The starting design is a 65-residue minibinder that rests its third and fourth helices against the target, an ArsR/SmtB family metalloregulator transcription factor from Mailhella.

The binder starts as: PSEERIEEILEKVRNRSEDNKRLLKDPDNRQDVKDWIKFLLHIGRSEEDTIEEGDQMLKDIKAKQ

The target sequence is: MDNAPLYRALADETRRRIVVLLLTHNMCVTALARSLNISESAVSQHLRVLKEACLLSGEKRGYHMHYAVERERLHDLAREIEGMANMEREGGAEGLVRLPMAPLPKRGK

Predicted starting complex, target first:
């Protein structure tokens, strides 16, 4: 699963705040705008970017849209970032160990 | 906050004006204001502030019609 669009969508601080609000509360566009002190038009543009990244889905309720965060997308991103943080250095772990300096068994190849 | 508390505040918002009574007949508007009240109480806003914010949300909704 490609996470590049998700990184781009979450680069914006306001979009990250929108995601957190929607993860924890039901909030319409008007509520988001008031909470964030920005226009409804700006909120709608942010929501469109988040939807295009497949981080939000919309459900129509009468004449109103209800937005939900795609939590699995966030878990995918978290797994990718955790994986990067846990990558081992080629030969480096052995070079950083003071004494004794021995090759890593099989894991370092 | 309790559902009872949210409904109590919603009724106070409803009674602020005839416009509010009309707008809150729409179940989607009503749910939006309820959700807003719930959020504001959750983050610790006073009852008075929450009523004002509910009233203002309905004014914003009216302005879009």
């Amino acid at each position: 699963m490609d996470n590049a669009p998700l990184y781009r969508a979450l680069a914006d601080e306001t979009r990250r705040r929108i995601v957190v609000l929607l993860l924890t509360h039901n909030m319409c566009v008007t509520a988001l705008a008031r909470s964030l002190n920005i226009s409804e038009s700006a909120v709608s543009q942010h929501l469109r970017v988040l939807k295009e990244a497949c981080l939000l889905s919309g459900e129509k309720r009468g004449y109103h849209m209800h937005y939900a965060v795609e939590r699995e997308r966030l878990h995918d991103l978290a797994r990718e970032i955790e994986g990067m943080a846990n990558m081992e250095r080629e030969g480096g772990a052995e070079g950083l160990v003071r004494l004794p300096m021995a090759p890593l068994p099989k894991r370092g190849k | 906050p309790s559902e009872e508390r949210i409904e109590e505040i919603l009724e106070k918002v409803r009674n602020r004006s005839e416009d509010n009574k009309r707008l809150l007949k729409d179940p989607d508007n009503r749910q939006d204001v309820k959700d807003w009240i719930k959020f504001l109480l959750h983050i610790g806003r006073s009852e008075e502030d929450t009523i004002e914010e509910g009233d203002q949300m309905l004014k914003d909704i009216k302005a879009k019609q």

Every structure here, and every effect on binding, comes from computation rather than experiment.

On the binder's third helix, Trp36 lies against the target's Met27, Ala31, Arg34 and Ser35, and Phe39 covers the target's Leu21, His25 and Met27. On the fourth helix, Glu53 and Asp60 form salt bridges with the target's Arg34, and Gln56 leans against the same arginine. The binder's Met57 meets the target's Thr30 and Ala31, while its Lys64 reaches Thr30 and Glu40. This design is our current lead, and each mutant is built on, and compared with, the lead of the moment.

We begin with E53D, and the computed call is that binding goes down. The binder's Glu53 pairs with the target's Arg34, whereas Asp53 makes no lasting contact. Aspartate keeps the negative charge but is a methylene shorter, so it probably cannot reach. We keep the glutamate.

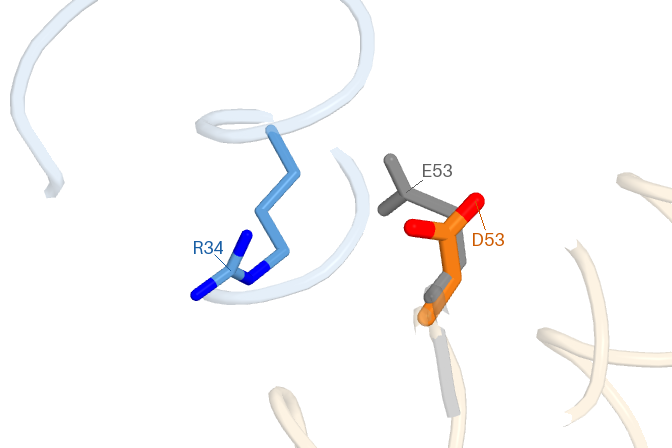
E53D beside the target's Arg34, with the old side chain in gray, the new one in orange and target residues in blue. Each close-up shows one of several predicted models, with close polar atoms joined by dashes; a bond that most other predictions lack is treated as absent in the text.

The sequence containing E53M is predicted to bind more loosely. Methionine offers length without charge, and it too fails to hold on to Arg34. Taken with the aspartate, this suggests that the position needs reach and charge together.

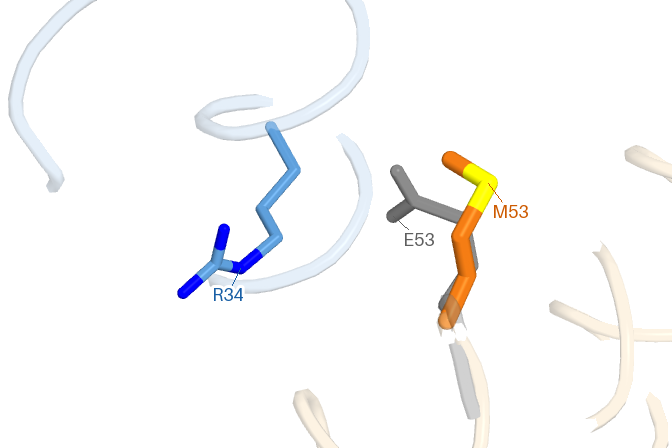
E53M and the target's Arg34.

With N29I in place, the binder is expected to bind better. Asn29, on the third helix, only grazes the target's His64, but isoleucine settles against the target's Tyr63. The binder's Asp32 also gains a hydrogen bond to that tyrosine, while its Asp28 leaves His64. A branched hydrocarbon suits an aromatic ring, which may explain the gain. This mutant becomes the current lead.

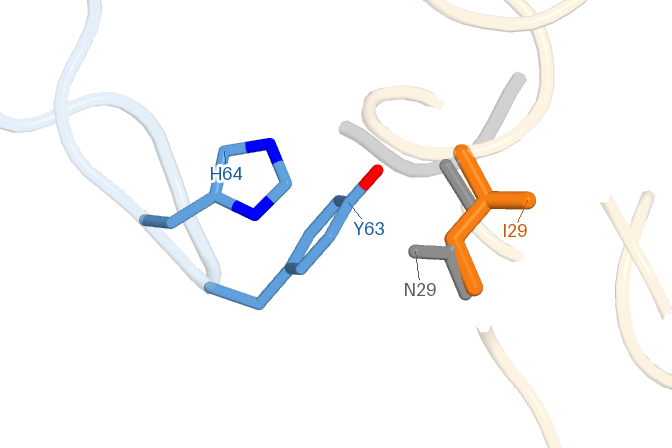
N29I with the target's Tyr63 and His64.

In the Q56G mutant, predicted recognition of the target is far poorer than in the current lead. Gln56 lies along the target's Arg34, and with glycine the complex cannot be modelled reliably, so we have no new contacts to read. Glycine removes the side chain and tends to destabilize a helix, and either could matter.

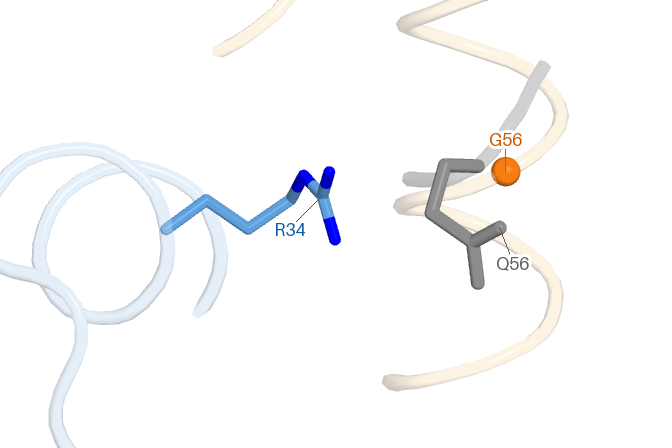
Q56G laid onto the lead's pose, near the target's Arg34.

For K64S, modelled recognition is much weaker. Lys64, near the end of the fourth helix, hydrogen-bonds to the target's Thr30 and forms a salt bridge with Glu40. Serine does neither, and instead touches and hydrogen-bonds to Tyr63. Meanwhile the binder's Ile29 and Asp32 lose that tyrosine, and its Met57 loses the target's Ala31. The long, positive side chain seems to keep the binder seated.

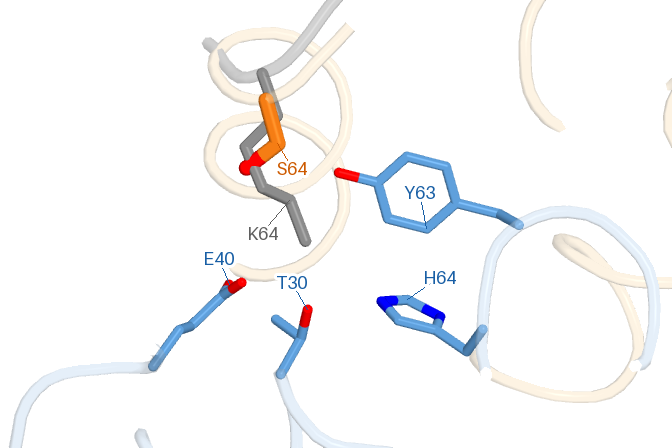
K64S among the target's Thr30, Glu40, Tyr63 and His64.

The computed call for K64A is that binding falls sharply. Alanine can supply neither the hydrogen bond to Thr30 nor the charge for Glu40, and no dependable arrangement of the complex emerges. Since alanine is comfortable in helices, the missing lysine contacts are the likelier cause. Lys64 stays.

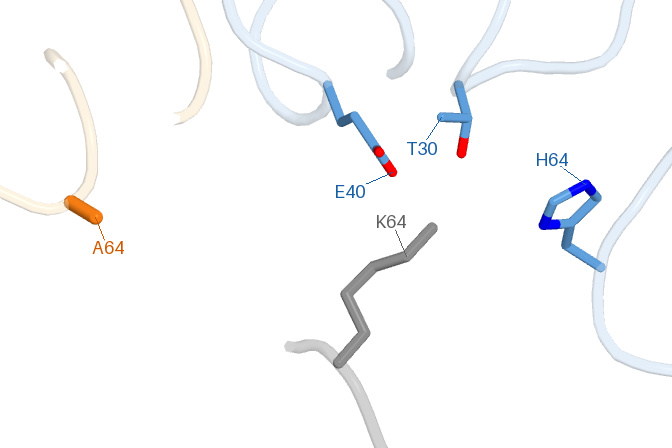
K64A laid onto the lead's pose, with the target's Thr30, Glu40 and His64.

The sequence carrying Q56D is predicted to bind far more loosely. You might expect an acid to suit the target's Arg34, which the glutamine touches, but the binder's placement becomes uncertain. Aspartate is shorter, less favorable in a helix, and adds charge between Glu53 and Asp60. Without a trustworthy structure, we cannot say whether any of that is responsible.

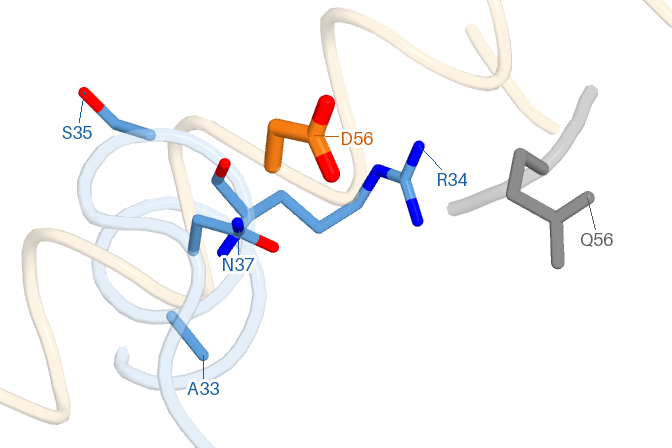
Q56D laid onto the lead's pose, with the target's Ala33, Arg34, Ser35 and Asn37.

With D60Y in place, the binder is expected to bind much worse. Asp60 gives up its salt bridge to the target's Arg34, and the tyrosine lies against Thr30 and Glu40 instead. Those are the partners of the binder's Lys64, which loses its hydrogen bond to Thr30. The bond from the binder's Asp32 to Tyr63 goes too. The ring apparently costs a charge pair and crowds a useful neighbor.

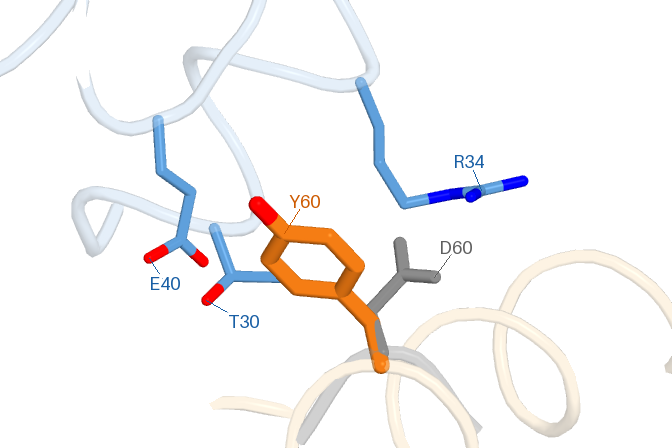
D60Y with the target's Thr30, Arg34 and Glu40.

In the F39W mutant, modelled recognition falls far below that of the current lead. Phe39 fits against the target's Leu21, His25 and Met27, a largely nonpolar patch. Tryptophan yields no convincing complex, perhaps because its larger ring system cannot fit the same space.

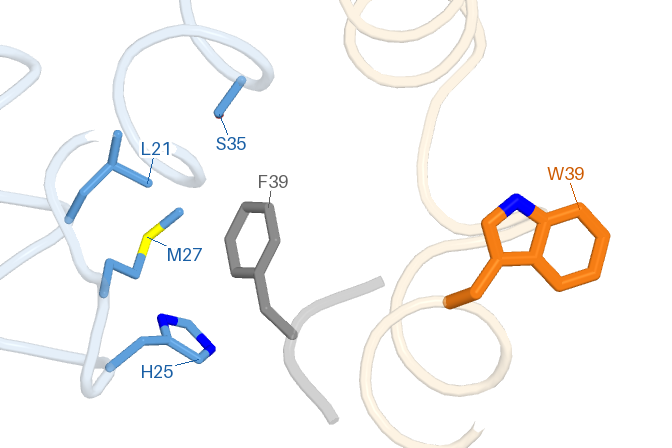
F39W laid onto the lead's pose, with the target's Leu21, His25, Met27 and Ser35.

For E53Q, predicted recognition is much poorer. Glutamine has nearly the shape of glutamate but cannot form the salt bridge to the target's Arg34, and the model finds no secure position for the binder. That again points to charge, although the contacts do not explain why glutamine fares worse than methionine.

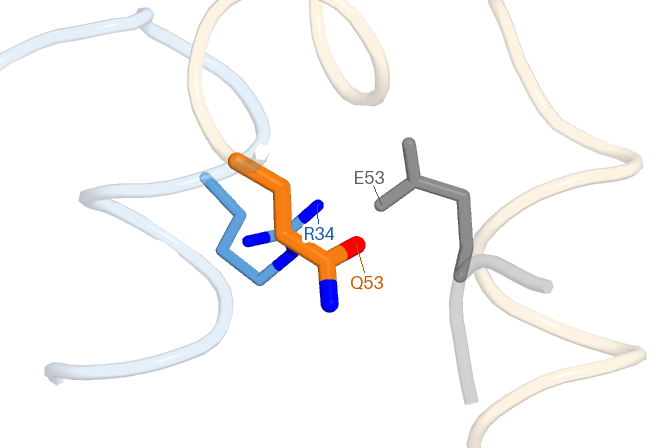
E53Q laid onto the lead's pose, beside the target's Arg34.

The computed call for Q56A is a steep drop in binding. Alanine trims away most of the side chain that meets Arg34, and again the docking is unreliable. Because alanine favors helices, backbone flexibility alone is unlikely to explain the losses at this position. Contact with the arginine probably matters.

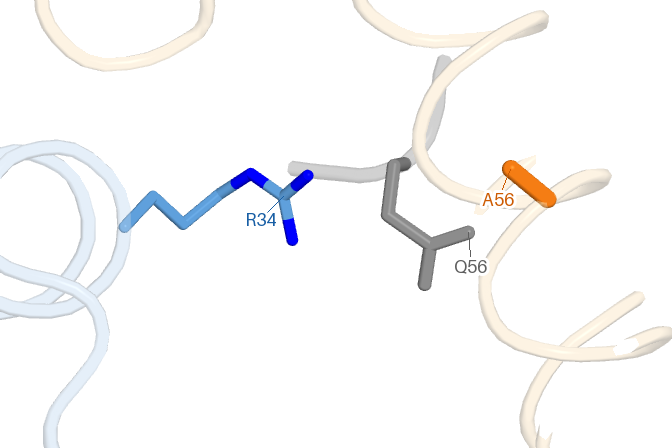
Q56A laid onto the lead's pose, near the target's Arg34.

The sequence containing I61K is predicted to hold the target far more loosely. Ile61, on the fourth helix, only brushes the target's Thr30 and Tyr63, yet lysine leaves us without a credible complex. Such light contacts do not account for the loss. Possibly the isoleucine supports the binder's own fold, or a charge is unwelcome here.

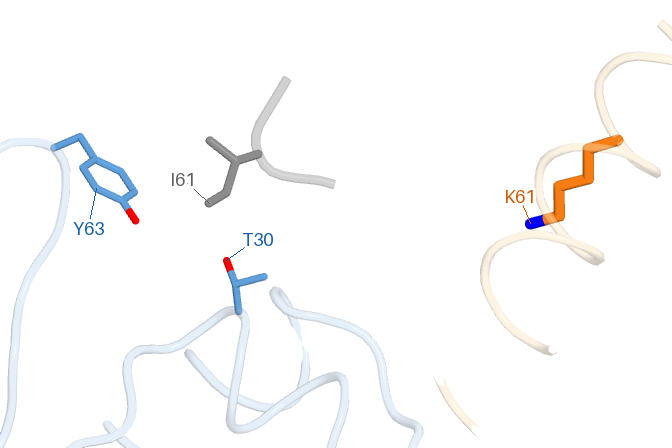
I61K laid onto the lead's pose, with the target's Thr30 and Tyr63.

With D28V in place, the binder is expected to bind worse. In the current lead, Asp28 on the third helix touches the target's Arg61 and Tyr63. Valine keeps Arg61 but trades Tyr63 for His64, and the binder's Asp32 loses its hydrogen bond to Tyr63. An acid may simply be the better neighbor for that arginine, so Asp28 stays.

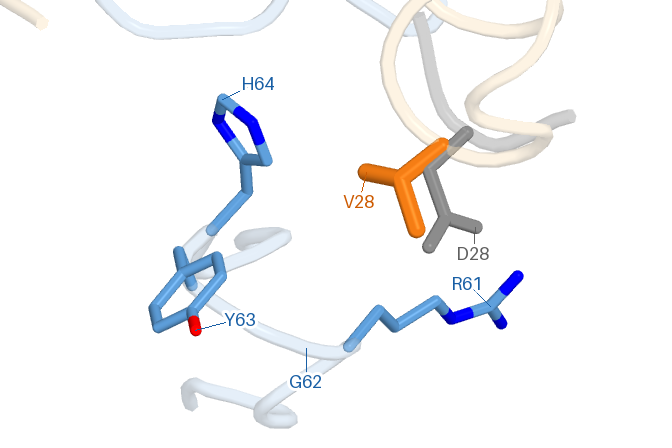
D28V with the target's Arg61, Gly62, Tyr63 and His64.

In the W36Y mutant, predicted recognition improves on the current lead. Tyrosine keeps the tryptophan's contacts with the target's Met27, Ala31 and Arg34, and releases Ser35, which the binder's Phe39 now touches. The binder's Asp35 gains a hydrogen bond to the target's Asn26, and its Asp28 returns to His64, although Asp32 loses its bond to Tyr63. The smaller ring may let the helix settle more snugly. The current lead now carries both N29I and W36Y.

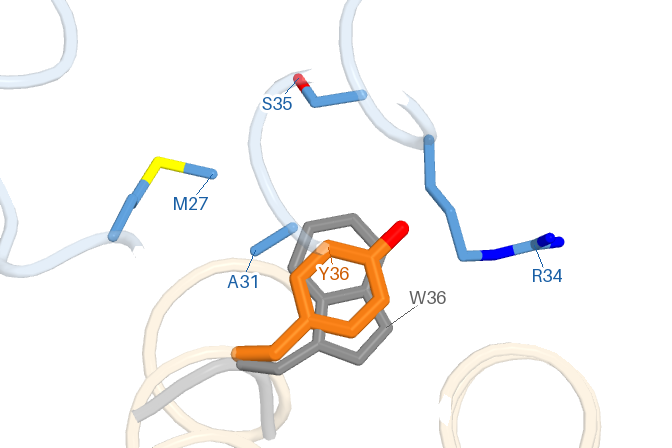
W36Y with the target's Met27, Ala31, Arg34 and Ser35.

For Q56G on this new background, modelled recognition is much poorer. The glutamine's contact with the target's Arg34 is removed, and as before no reliable complex forms. Having Tyr36 does not make up for glycine here.

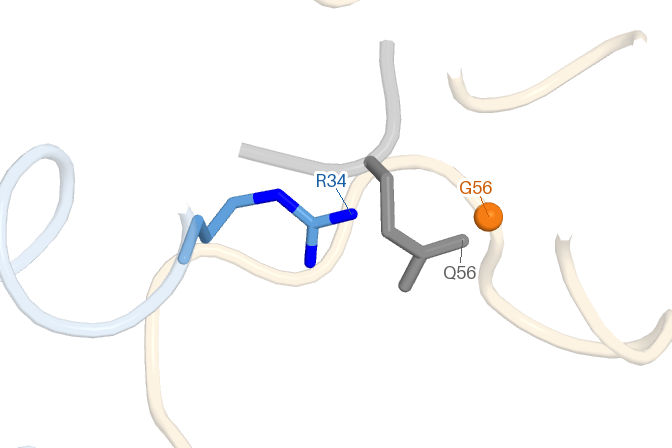
Q56G laid onto the Tyr36 lead's pose, near the target's Arg34.

The computed call for Q56D on the same background is that binding stays about level. This time the aspartate touches Arg34 and forms a salt bridge with it, while the binder's Asp35 loses its hydrogen bond to Asn26. Gain and loss may cancel. The same mutation was very costly alongside Trp36, so its effect appears to depend on context. With no clear advantage, we keep Gln56.

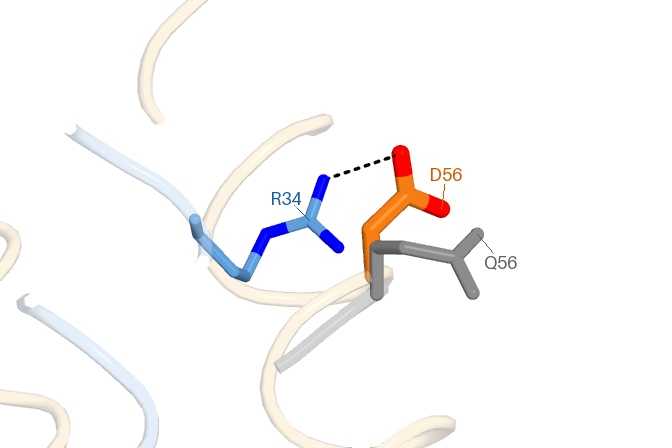
Q56D and the target's Arg34.

The sequence containing M57Y is predicted to bind much more loosely. In the current lead, Met57 lies against the target's Thr30, Ala31 and Arg34. Tyrosine retains those and adds Cys28, and the binder's Ile61 comes up against Thr30, while its Asp28 loses His64. The added contacts do not explain the drop, but a rigid ring may fit poorly where methionine can bend.

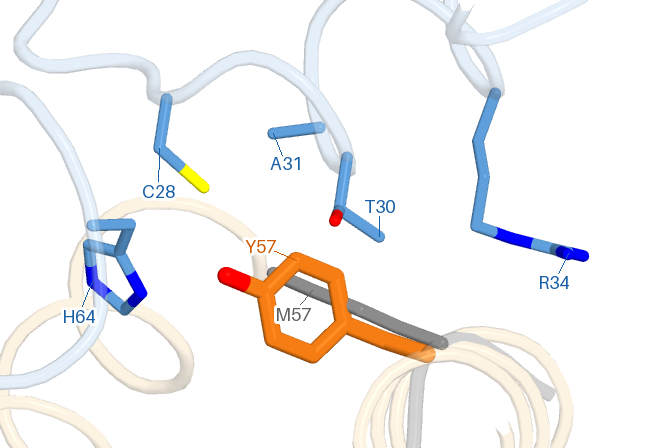
M57Y with the target's Cys28, Thr30, Ala31, Arg34 and His64.

With R45K in place, the binder is expected to bind about as well as before. Position 45 sits in a binder loop, where neither arginine nor lysine steadily engages the target, and the charge is conserved. Elsewhere, the binder's Asp32 regains its bond to Tyr63 and its Asp28 loses His64, with little net effect. We keep Arg45.

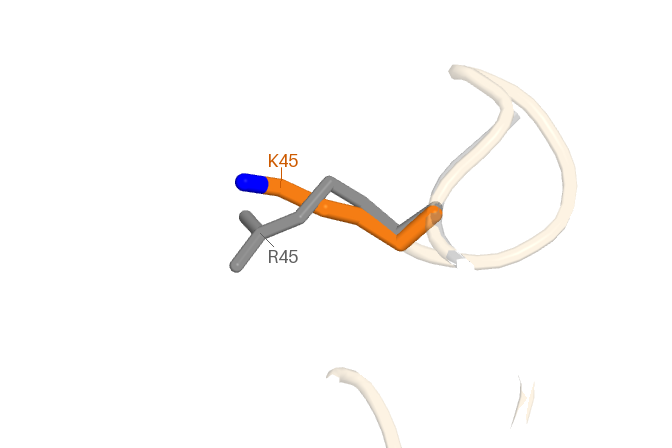
R45K, with no target residue close enough to be drawn.

The best design overall therefore carries N29I and W36Y. It is predicted to bind far better than the starting design, and its interface is modelled with confidence.

Its sequence is: PSEERIEEILEKVRNRSEDNKRLLKDPDIRQDVKDYIKFLLHIGRSEEDTIEEGDQMLKDIKAKQ

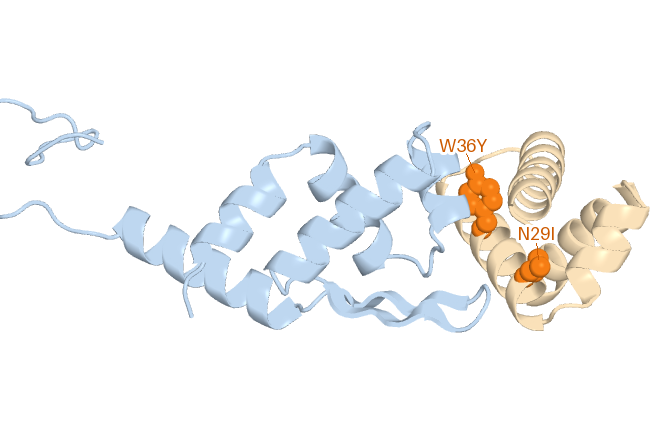
The whole final complex, with the target in pale blue, the binder in pale orange and the side chains that differ from the start as orange spheres.

So what does this target want from a binder? The predictions favor surrounding its Arg34 with a glutamate at binder position 53, an aspartate at 60 and a glutamine at 56, where aspartate is tolerated only in the Tyr36 background. They favor lysine at 64 for the target's Thr30 and Glu40, and flexible methionine at 57 over Thr30 and Ala31. Around the target's Met27, they prefer single aromatic rings, tyrosine at 36 and phenylalanine at 39. Toward the target's Tyr63 and His64, they favor aspartate at 28 and isoleucine at 29, though that isoleucine is not among the steady contacts of the final model.

The changes to avoid, by these predictions, are shortening or neutralizing Glu53, putting very small residues at 56 or 64, replacing Ile61 with lysine, and forcing bulkier rings into 39, 57 or 60.